Stepwise replacements in a nanobody against a YdhG-like domain-containing protein

The target was a YdhG-like domain-containing protein: MLRPFDNYFDRLNEPVKGCLLALKDFISGFDDAITQEWKYSMPFFYHKGKMLCYFHIHKKTGEPYIGFVDGGLLDFPELVQEKRARMKILPINPEVDIDLALVGSILKASLDLRK

The starting nanobody, numbered sequentially along its chain, was: EVQLVESGGGLVQAGGSLRLFCAASGFTIDDYFMAWLRQAPGKRREWVADISDGGNAMYADSVKDRFTISRDNAKNTVSLQMNSLKPEDTAIYFCARGFPYVDDDDGGWSGLYDYWGQGTQVTVSS

Backbone model:
């Protein structure tokens, strides 16, 4: 039986599907207190019951990205704020290898804010 | 069923204050971002303020330092204290459950709001 969270990925086309599935596994395994949550018809990752990050596909460009809820408090040049007041996004290019070291660094910085 | 019911709107003189309330039922607000949006006559609905599940508030520039969003998880309510009201604050104010930071076609602040209240009218006279 597929949860709505799981079903989200099942509906994606390659190469986006494989890319986001790999990111899902990486984020979910990054810390024991991270949970998968289905909110607002999007896959979210929570840490100790609070929103950490989410996946979304940019409406205009069709490009996937990771939204970081605390992104505005982080100082990573790869994070894009645009008109967002609080959050920053990490655009994901599904046609190239995922920079998991970068994603891990952002996740660690996000978790360090919660101590 | 999920319901959001706004109250506290009315007619007020410029410079005055109002406090809006949003009563939630059918879910607990504890794990959700909650927001206030408004729609002035002839304009698109615009984001006013939101409060994270952790209690962190953010405001549109036009209302910053005049409006305060608060949540009361024990009462399952969200409120918006509006001070120093101006005629341009005249609008229907909506409480919403949703995620206010998702890009859309118009490149502005947009969100995925899955439930809305019916709105409460605020009219600020000069």
């Amino acid at each position: 039986m597929l949860r709505p969270f799981d079903n989200y990925f099942d509906r994606l086309n390659e190469p986006v599907k494989g890319c986001l599935l790999a990111l899902k596994d990486f984020i979910s395994g990054f810390d024991d207190a991270i949970t998968q949550e289905w909110k607002y018809s999007m896959p979210f990752f929570y840490h100790k019951g609070k929103m950490l990050c989410y996946f979304h596909i940019h409406k205009k460009t069709g490009e996937p990205y990771i939204g970081f809820v605390d992104g505005g408090l982080l100082d990573f040049p790869e994070l894009v704020q645009e008109k967002r007041a609080r959050m920053k996004i990490l655009p994901i290019n599904p046609e190239v290898d995922i920079d998991l070291a970068l994603v891990g660094s952002i996740l660690k910085a996000s978790l360090d804010l919660r101590k | 069923e999920v319901q959001l019911v706004e109250s506290g709107g009315g007619l007020v003189q410029a410079g005055g204050s109002l406090r809006l309330f949003c009563a939630a039922s059918g879910f607990t607000i504890d794990d959700y971002f909650m927001a206030w949006l408004r729609q002035a006559p002839g304009k698109r609905r615009e984001w006013v303020a939101d409060i994270s599940d952790g209690g962190n508030a953010m405001y549109a520039d036009s209302v910053k330092d005049r409006f305060t969003i608060s949540r009361d998880n024990a009462k399952n309510t969200v409120s918006l204290q509006m001070n120093s009201l101006k005629p341009e604050d005249t609008a229907i104010y909506f409480c919403a459950r949703g995620f206010p930071y998702v890009d859309d076609d118009d490149g502005g602040w947009s969100g995925l709001y899955d439930y809305w209240g019916q709105g409460t009218q605020v009219t600020v006279s000069s």

All structures and binding changes described here were predicted by computation, and none was measured.

The first step was D104→T in the binder's CDR3. The starting design, serving as the parent, had no reliable position on the target, so D104 had no assignable partners. The predicted outcome was a complex of about the same stability. The threonine variant could not be placed either, and the parent stayed.

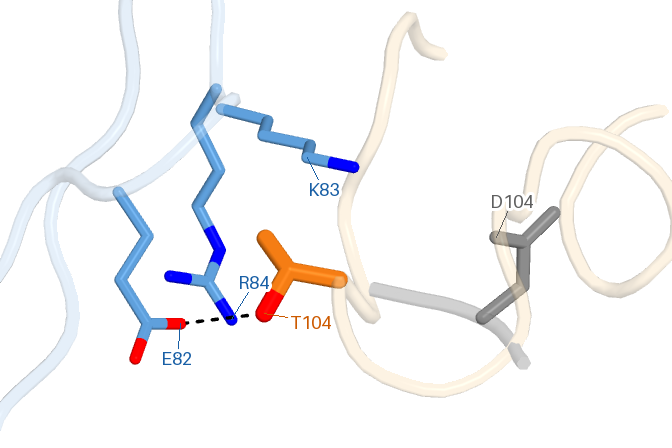
D104→T near target E82, K83 and R84, with the old binder laid onto the new pose, the old side chain gray, the new one orange and target residues blue. Dashes in these pictures mark polar contacts in a single prediction; a bond that most other predictions lack is treated as absent in the text.

Next came F33→Q/W109→Y, changing aromatic residues in CDR1 and CDR3 whose contacts were likewise undefined. The variant's predicted affinity was lower than the parent's. It too lacked a dependable pose, and the loss could not be assigned to either replacement alone.

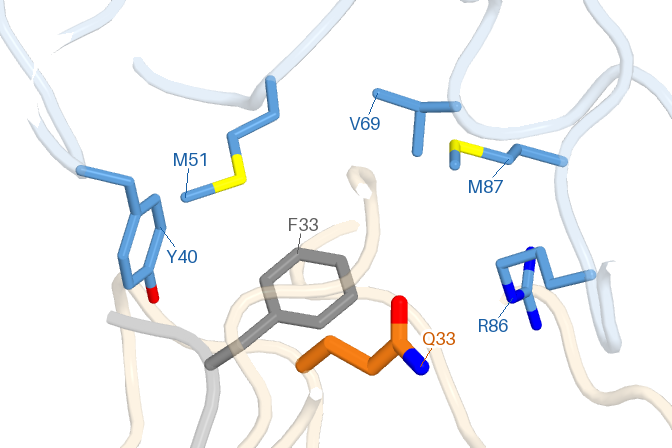
F33→Q with target Y40, M51, V69, R86 and M87.

The third step, I29→S, put a small polar side chain in place of a CDR1 isoleucine with no known partners. With serine swapped in, the nanobody ended up a stronger predicted binder and became the parent. It now adopted a defined pose, although S29 made no lasting contact with the target. The benefit was presumably indirect, perhaps through the conformation of CDR1.

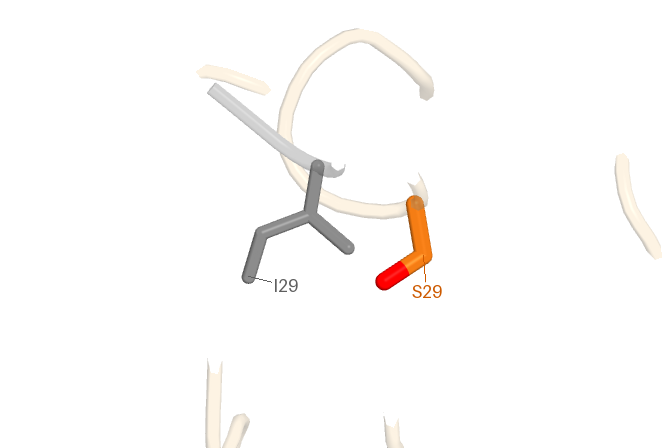
I29→S, with no target residue near enough to be drawn.

F33→L/D114→A altered two contact residues. Binder F33 lay against target M51, R86 and M87 and had a backbone hydrogen bond to target Y40, which binder D114 also touched. The pair made predicted binding weaker and was dropped. The pose became uncertain, possibly because support around target Y40 was disturbed, but the two effects could not be separated.

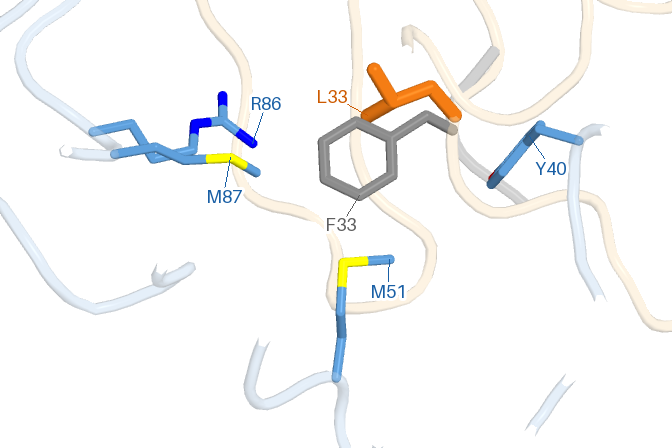
F33→L, laid onto the earlier design's pose, with target Y40, M51, R86 and M87.

Y32→L replaced a CDR1 tyrosine that rested on target K39 and Y40. It was computed to be unfavorable for binding. The variant had no settled pose, suggesting that in this parent leucine could not stand in for a flat ring against the lysine chain and the neighboring tyrosine.

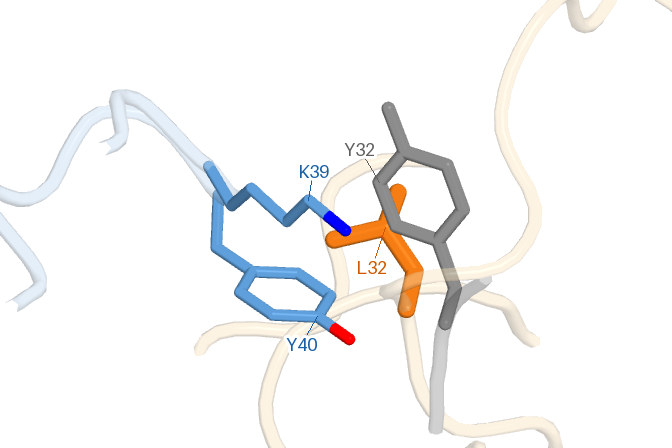
Y32→L, laid onto the earlier design's pose, with target K39 and Y40.

L112→F enlarged a CDR3 side chain in contact with target M42. Given this replacement, the model expected diminished binding. It could no longer place the nanobody reliably, perhaps because a rigid ring fitted poorly in the space that leucine had occupied.

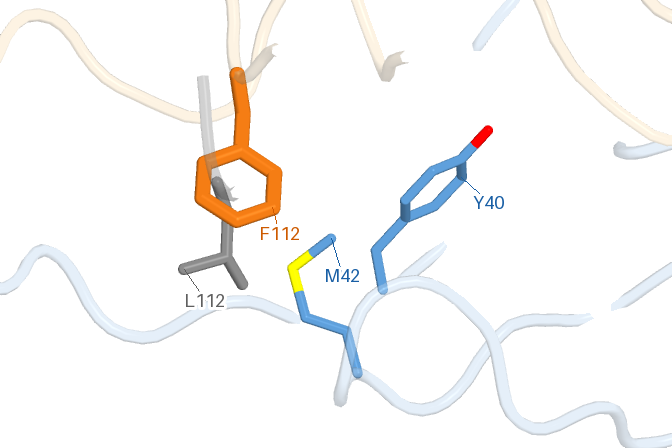
L112→F beside target Y40 and M42.

D30→N/M34→S changed two CDR1 residues, neither in steady contact with the target. The modelled outcome was a more stable complex, and both were carried forward. The new residues made no steady contacts either, but the pose shifted. Binder D31 gained a salt bridge to target K39, and both hydrogen-bonded to and packed against target Y46. Meanwhile binder Y32 left target K39 and Y40, and binder Y101 lost its packing against target R84. The new polar anchor plausibly outweighed those losses, though which replacement brought it about was unresolved.

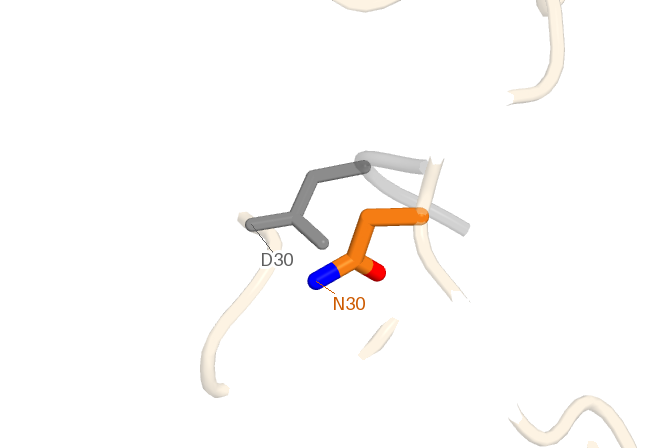
D30→N, with the old binder laid onto the new pose and no target residue close enough to show.

F99→W involved a CDR3 ring seated among target Y40, M42, F44, M51, Y54, V69 and M87. Predicted affinity was similar to that of the parent, which was retained. Tryptophan touched the same residues and added a backbone hydrogen bond to target Y40. Binder N56 came against target D70, while the main-chain hydrogen bond between binder G107 and target K83 disappeared. This hydrophobic pocket, partly lined with flexible methionines, seemed to accept a larger ring without rewarding it.

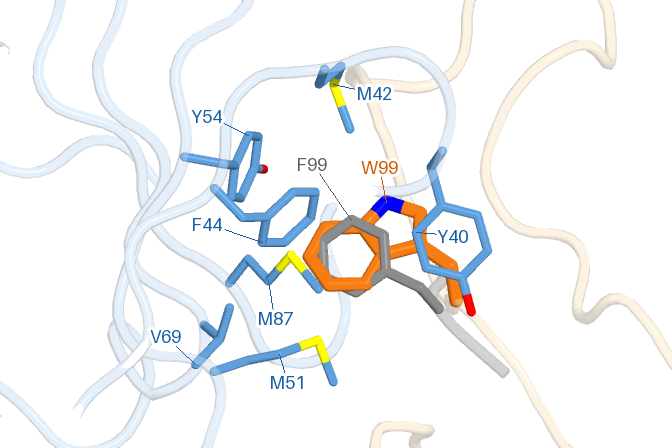
F99→W among target Y40, M42, F44, M51, Y54, V69 and M87.

In CDR2, D50→W replaced an aspartate that lay against target R86 and formed a salt bridge with it. The swap left a far weaker predicted binder, with no trustworthy pose. Tryptophan could not offer the arginine a countercharge, and its bulk may have added to the cost.

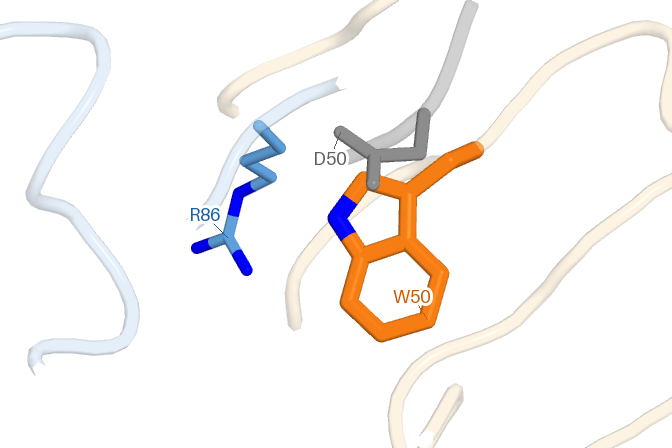
D50→W next to target R86.

D31→M exchanged the binder aspartate that paired with target K39 and hydrogen-bonded to target Y46. This made computed binding much weaker, and the pose became undefined. Methionine could supply hydrophobic surface but could not reproduce the carboxylate's interactions, which suggested that this site depended on polar chemistry.

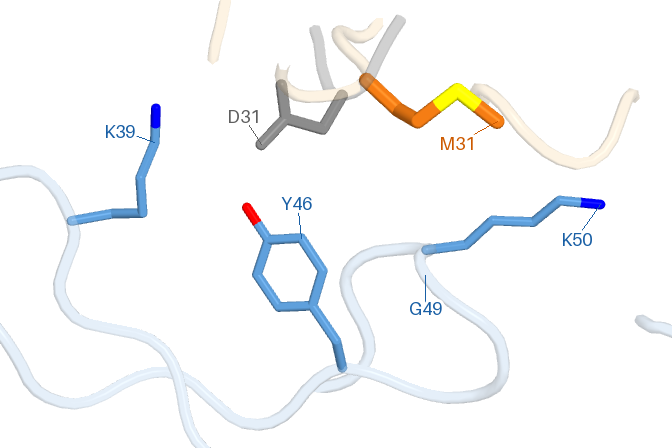
D31→M with target K39, Y46, G49 and K50.

F99→V put a short branched side chain where the binder's phenylalanine filled the hydrophobic pocket. The replacement was predicted to be unfavorable. Valine reached only target Y40, binder D114 lost its packing on that tyrosine, and binder G107 lost its bond to target K83. Binder V102 picked up contacts with target M42, Y54 and H56, apparently too little compensation. Taken with the tryptophan result, this suggested that the pocket needed a large side chain, probably an aromatic one.

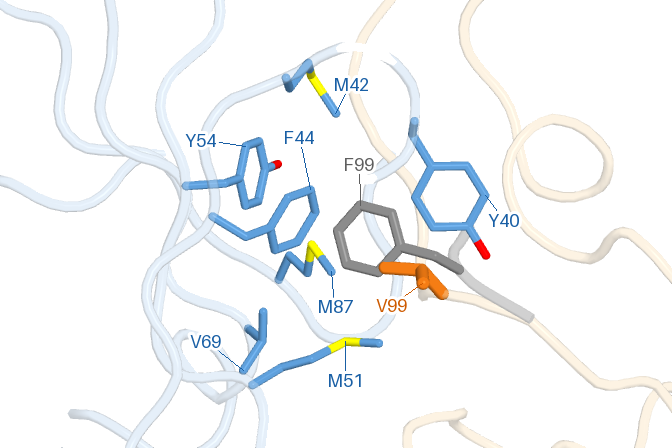
F99→V among target Y40, M42, F44, M51, Y54, V69 and M87.

G108→Y added a ring at a CDR3 glycine that only grazed target K83 and R84. The model expected essentially unaltered binding, and the parent stayed. The tyrosine leaned on target K83 and binder F99 gained a backbone hydrogen bond to target Y40, but binder G107 lost its main-chain bond to target K83. Gains and losses may simply have cancelled.

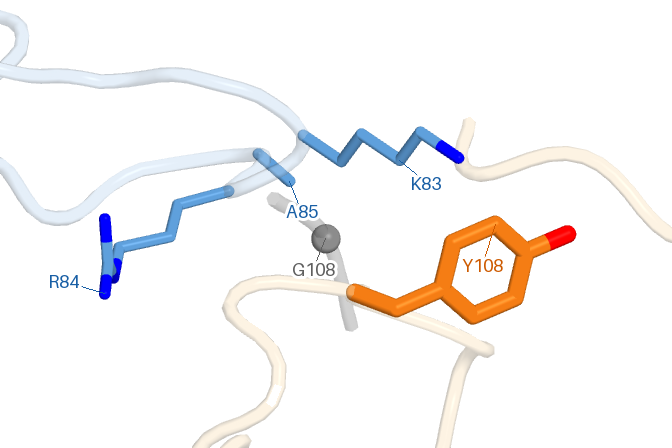
G108→Y beside target K83, R84 and A85.

D50→S placed a small, neutral, polar residue at the binder's salt bridge to target R86. The predicted outcome was a greatly destabilized complex, without a reliable pose. Since small serine and bulky tryptophan had fared alike, loss of the negative charge was a likelier explanation than crowding.

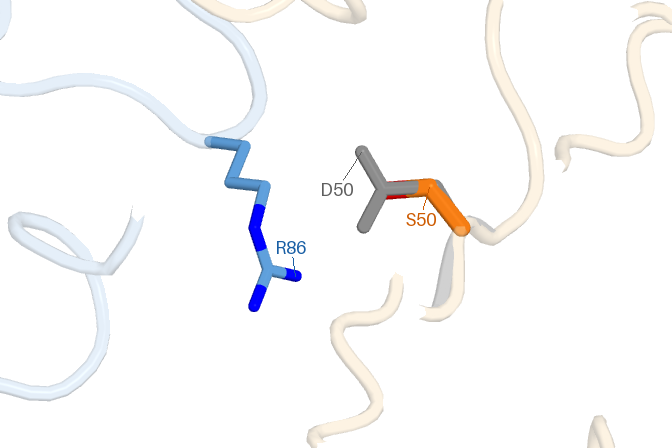
D50→S, laid onto the earlier design's pose, with target R86.

M58→L changed a CDR2 methionine lying across target G72, L73 and R86. The variant's computed affinity was close to the parent's, and it was not adopted. Leucine kept the same partners, although binder G107 lost its bond to target K83. Either hydrophobic side chain appeared able to cover this patch.

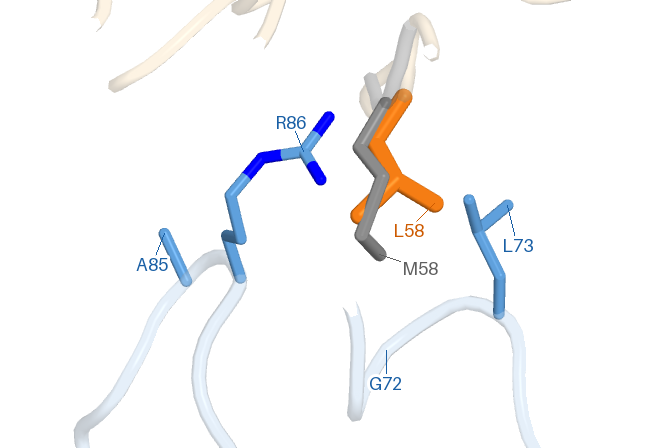
M58→L with target G72, L73, A85 and R86.

F33→I replaced the CDR1 ring that, in this parent, touched target M51, V69, R86 and M87. With isoleucine swapped in, the design became a far stronger predicted binder and the new parent. I33 itself kept only target R86 and M87, and binder G107 lost its bond to target K83. However, binder D31 gained a backbone hydrogen bond to target K39 and packed against target K39 and M51. The smaller side chain probably let CDR1 settle closer around that anchor. Glutamine and leucine had been tried here only alongside other replacements and in earlier parents, so they did not establish whether isoleucine's particular branching mattered.

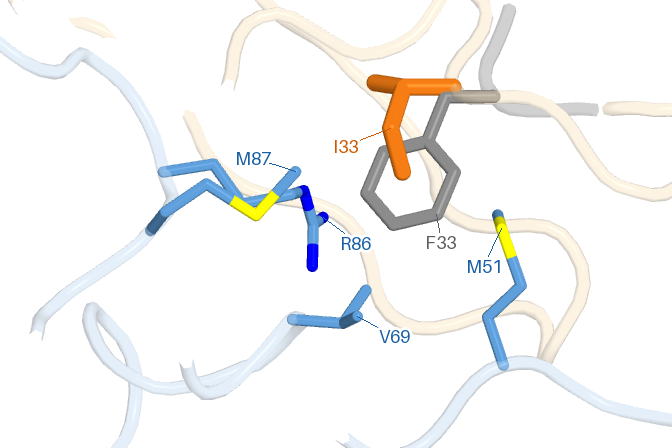
F33→I with target M51, V69, R86 and M87.

P100→M replaced a CDR3 proline in glancing contact with target M87. It made modelled binding weaker. Methionine still only brushed that residue, while neighboring binder Y101 lost its packing on target Y54 and its backbone hydrogen bond to target R84, and binder D31 came off target M51. New contacts from binder I33, F99 and D103 to target M51, Y40 and Y65, respectively, did not make up for this. Proline's restricted backbone may have held the loop in a shape that presented Y101 well.

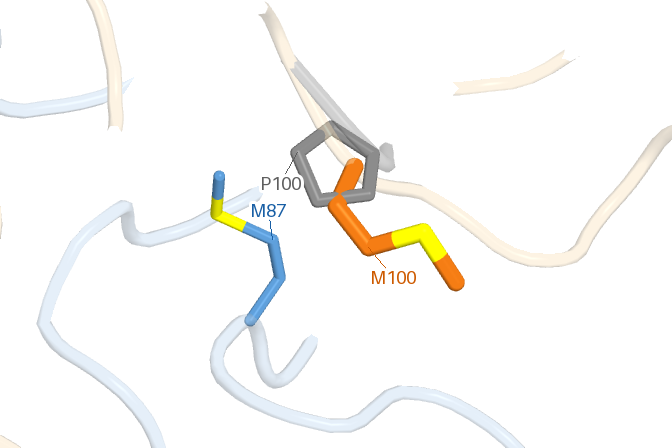
P100→M next to target M87.

G98→S added a small side chain to a CDR3 glycine that scarcely reached target Y40. It was predicted to be strongly unfavorable. Serine found no steady partner and the pose shifted. Binder P100 took over target F44 from binder F99, and binder D31 lost its backbone hydrogen bond and packing with target K39. Glycine likely allowed a backbone conformation or close approach that serine could not.

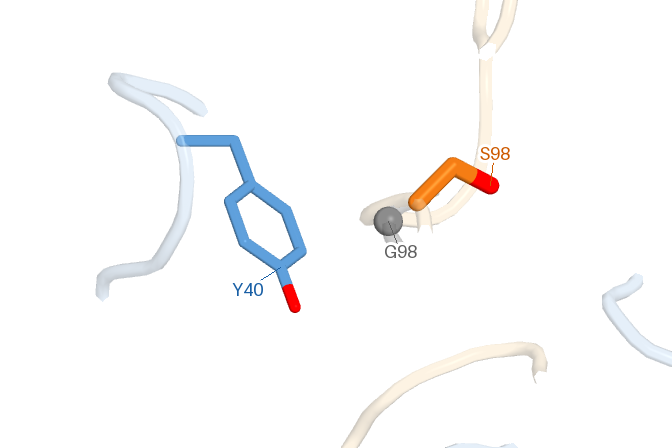
G98→S next to target Y40.

M58→L was then tried in the parent carrying I33, where the methionine still covered target G72, L73 and R86. The model expected binding to be about unaltered, so methionine stayed. Leucine held the same contacts, again suggesting that the patch had no special need for the sulfur-bearing chain.

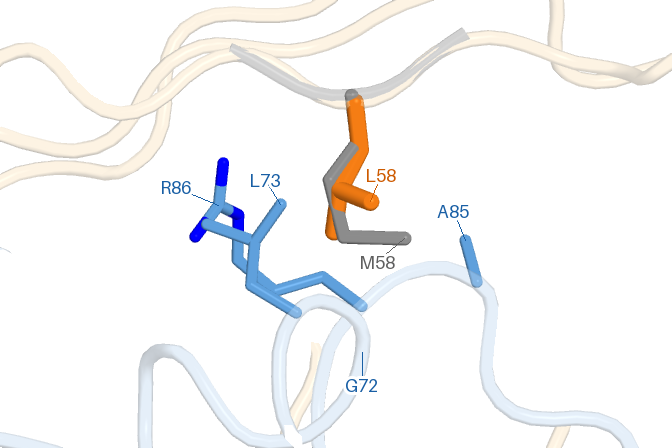
M58→L beside target G72, L73, A85 and R86.

The best design overall carried I29→S/D30→N/F33→I/M34→S. It had a confidently modelled interface and was predicted to bind far better than the start.

Its sequence was: EVQLVESGGGLVQAGGSLRLFCAASGFTSNDYISAWLRQAPGKRREWVADISDGGNAMYADSVKDRFTISRDNAKNTVSLQMNSLKPEDTAIYFCARGFPYVDDDDGGWSGLYDYWGQGTQVTVSS

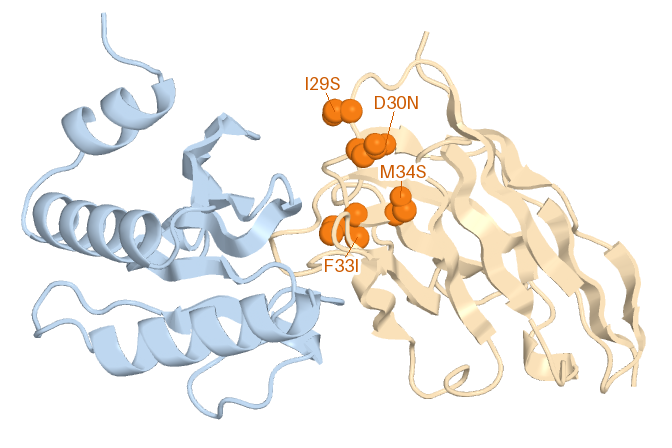
The whole final complex, with the target pale blue, the binder pale orange and side chains that differ from the start as orange spheres.

For this target, the predictions favored a large aromatic residue supported by two acidic anchors. Phenylalanine or tryptophan at binder position 99 filled the pocket around target Y40, F44, M51, Y54, V69 and M87. Aspartate at binder position 31 engaged target K39 and Y46, and aspartate at 50 paired with target R86. Nearby, the model preferred isoleucine to phenylalanine at binder position 33, accepted methionine or leucine at 58, and favored glycine at 98 and proline at 100. Binder S29 and the N30/S34 pair appeared to help indirectly, by arranging CDR1.

Other modelled contacts were never tested by replacement. Binder Y101 lay against target Y40, M42, Y54 and H56, binder D103 and D105 formed salt bridges with target K60, and binder D53 and N56 hydrogen-bonded to target M51 and D70, respectively.

The predictions argued against removing either anchor's charge, shrinking binder residue 99, or disturbing the glycine and proline flanking it. In an earlier parent, they also disfavored leucine at binder position 32 and phenylalanine at 112.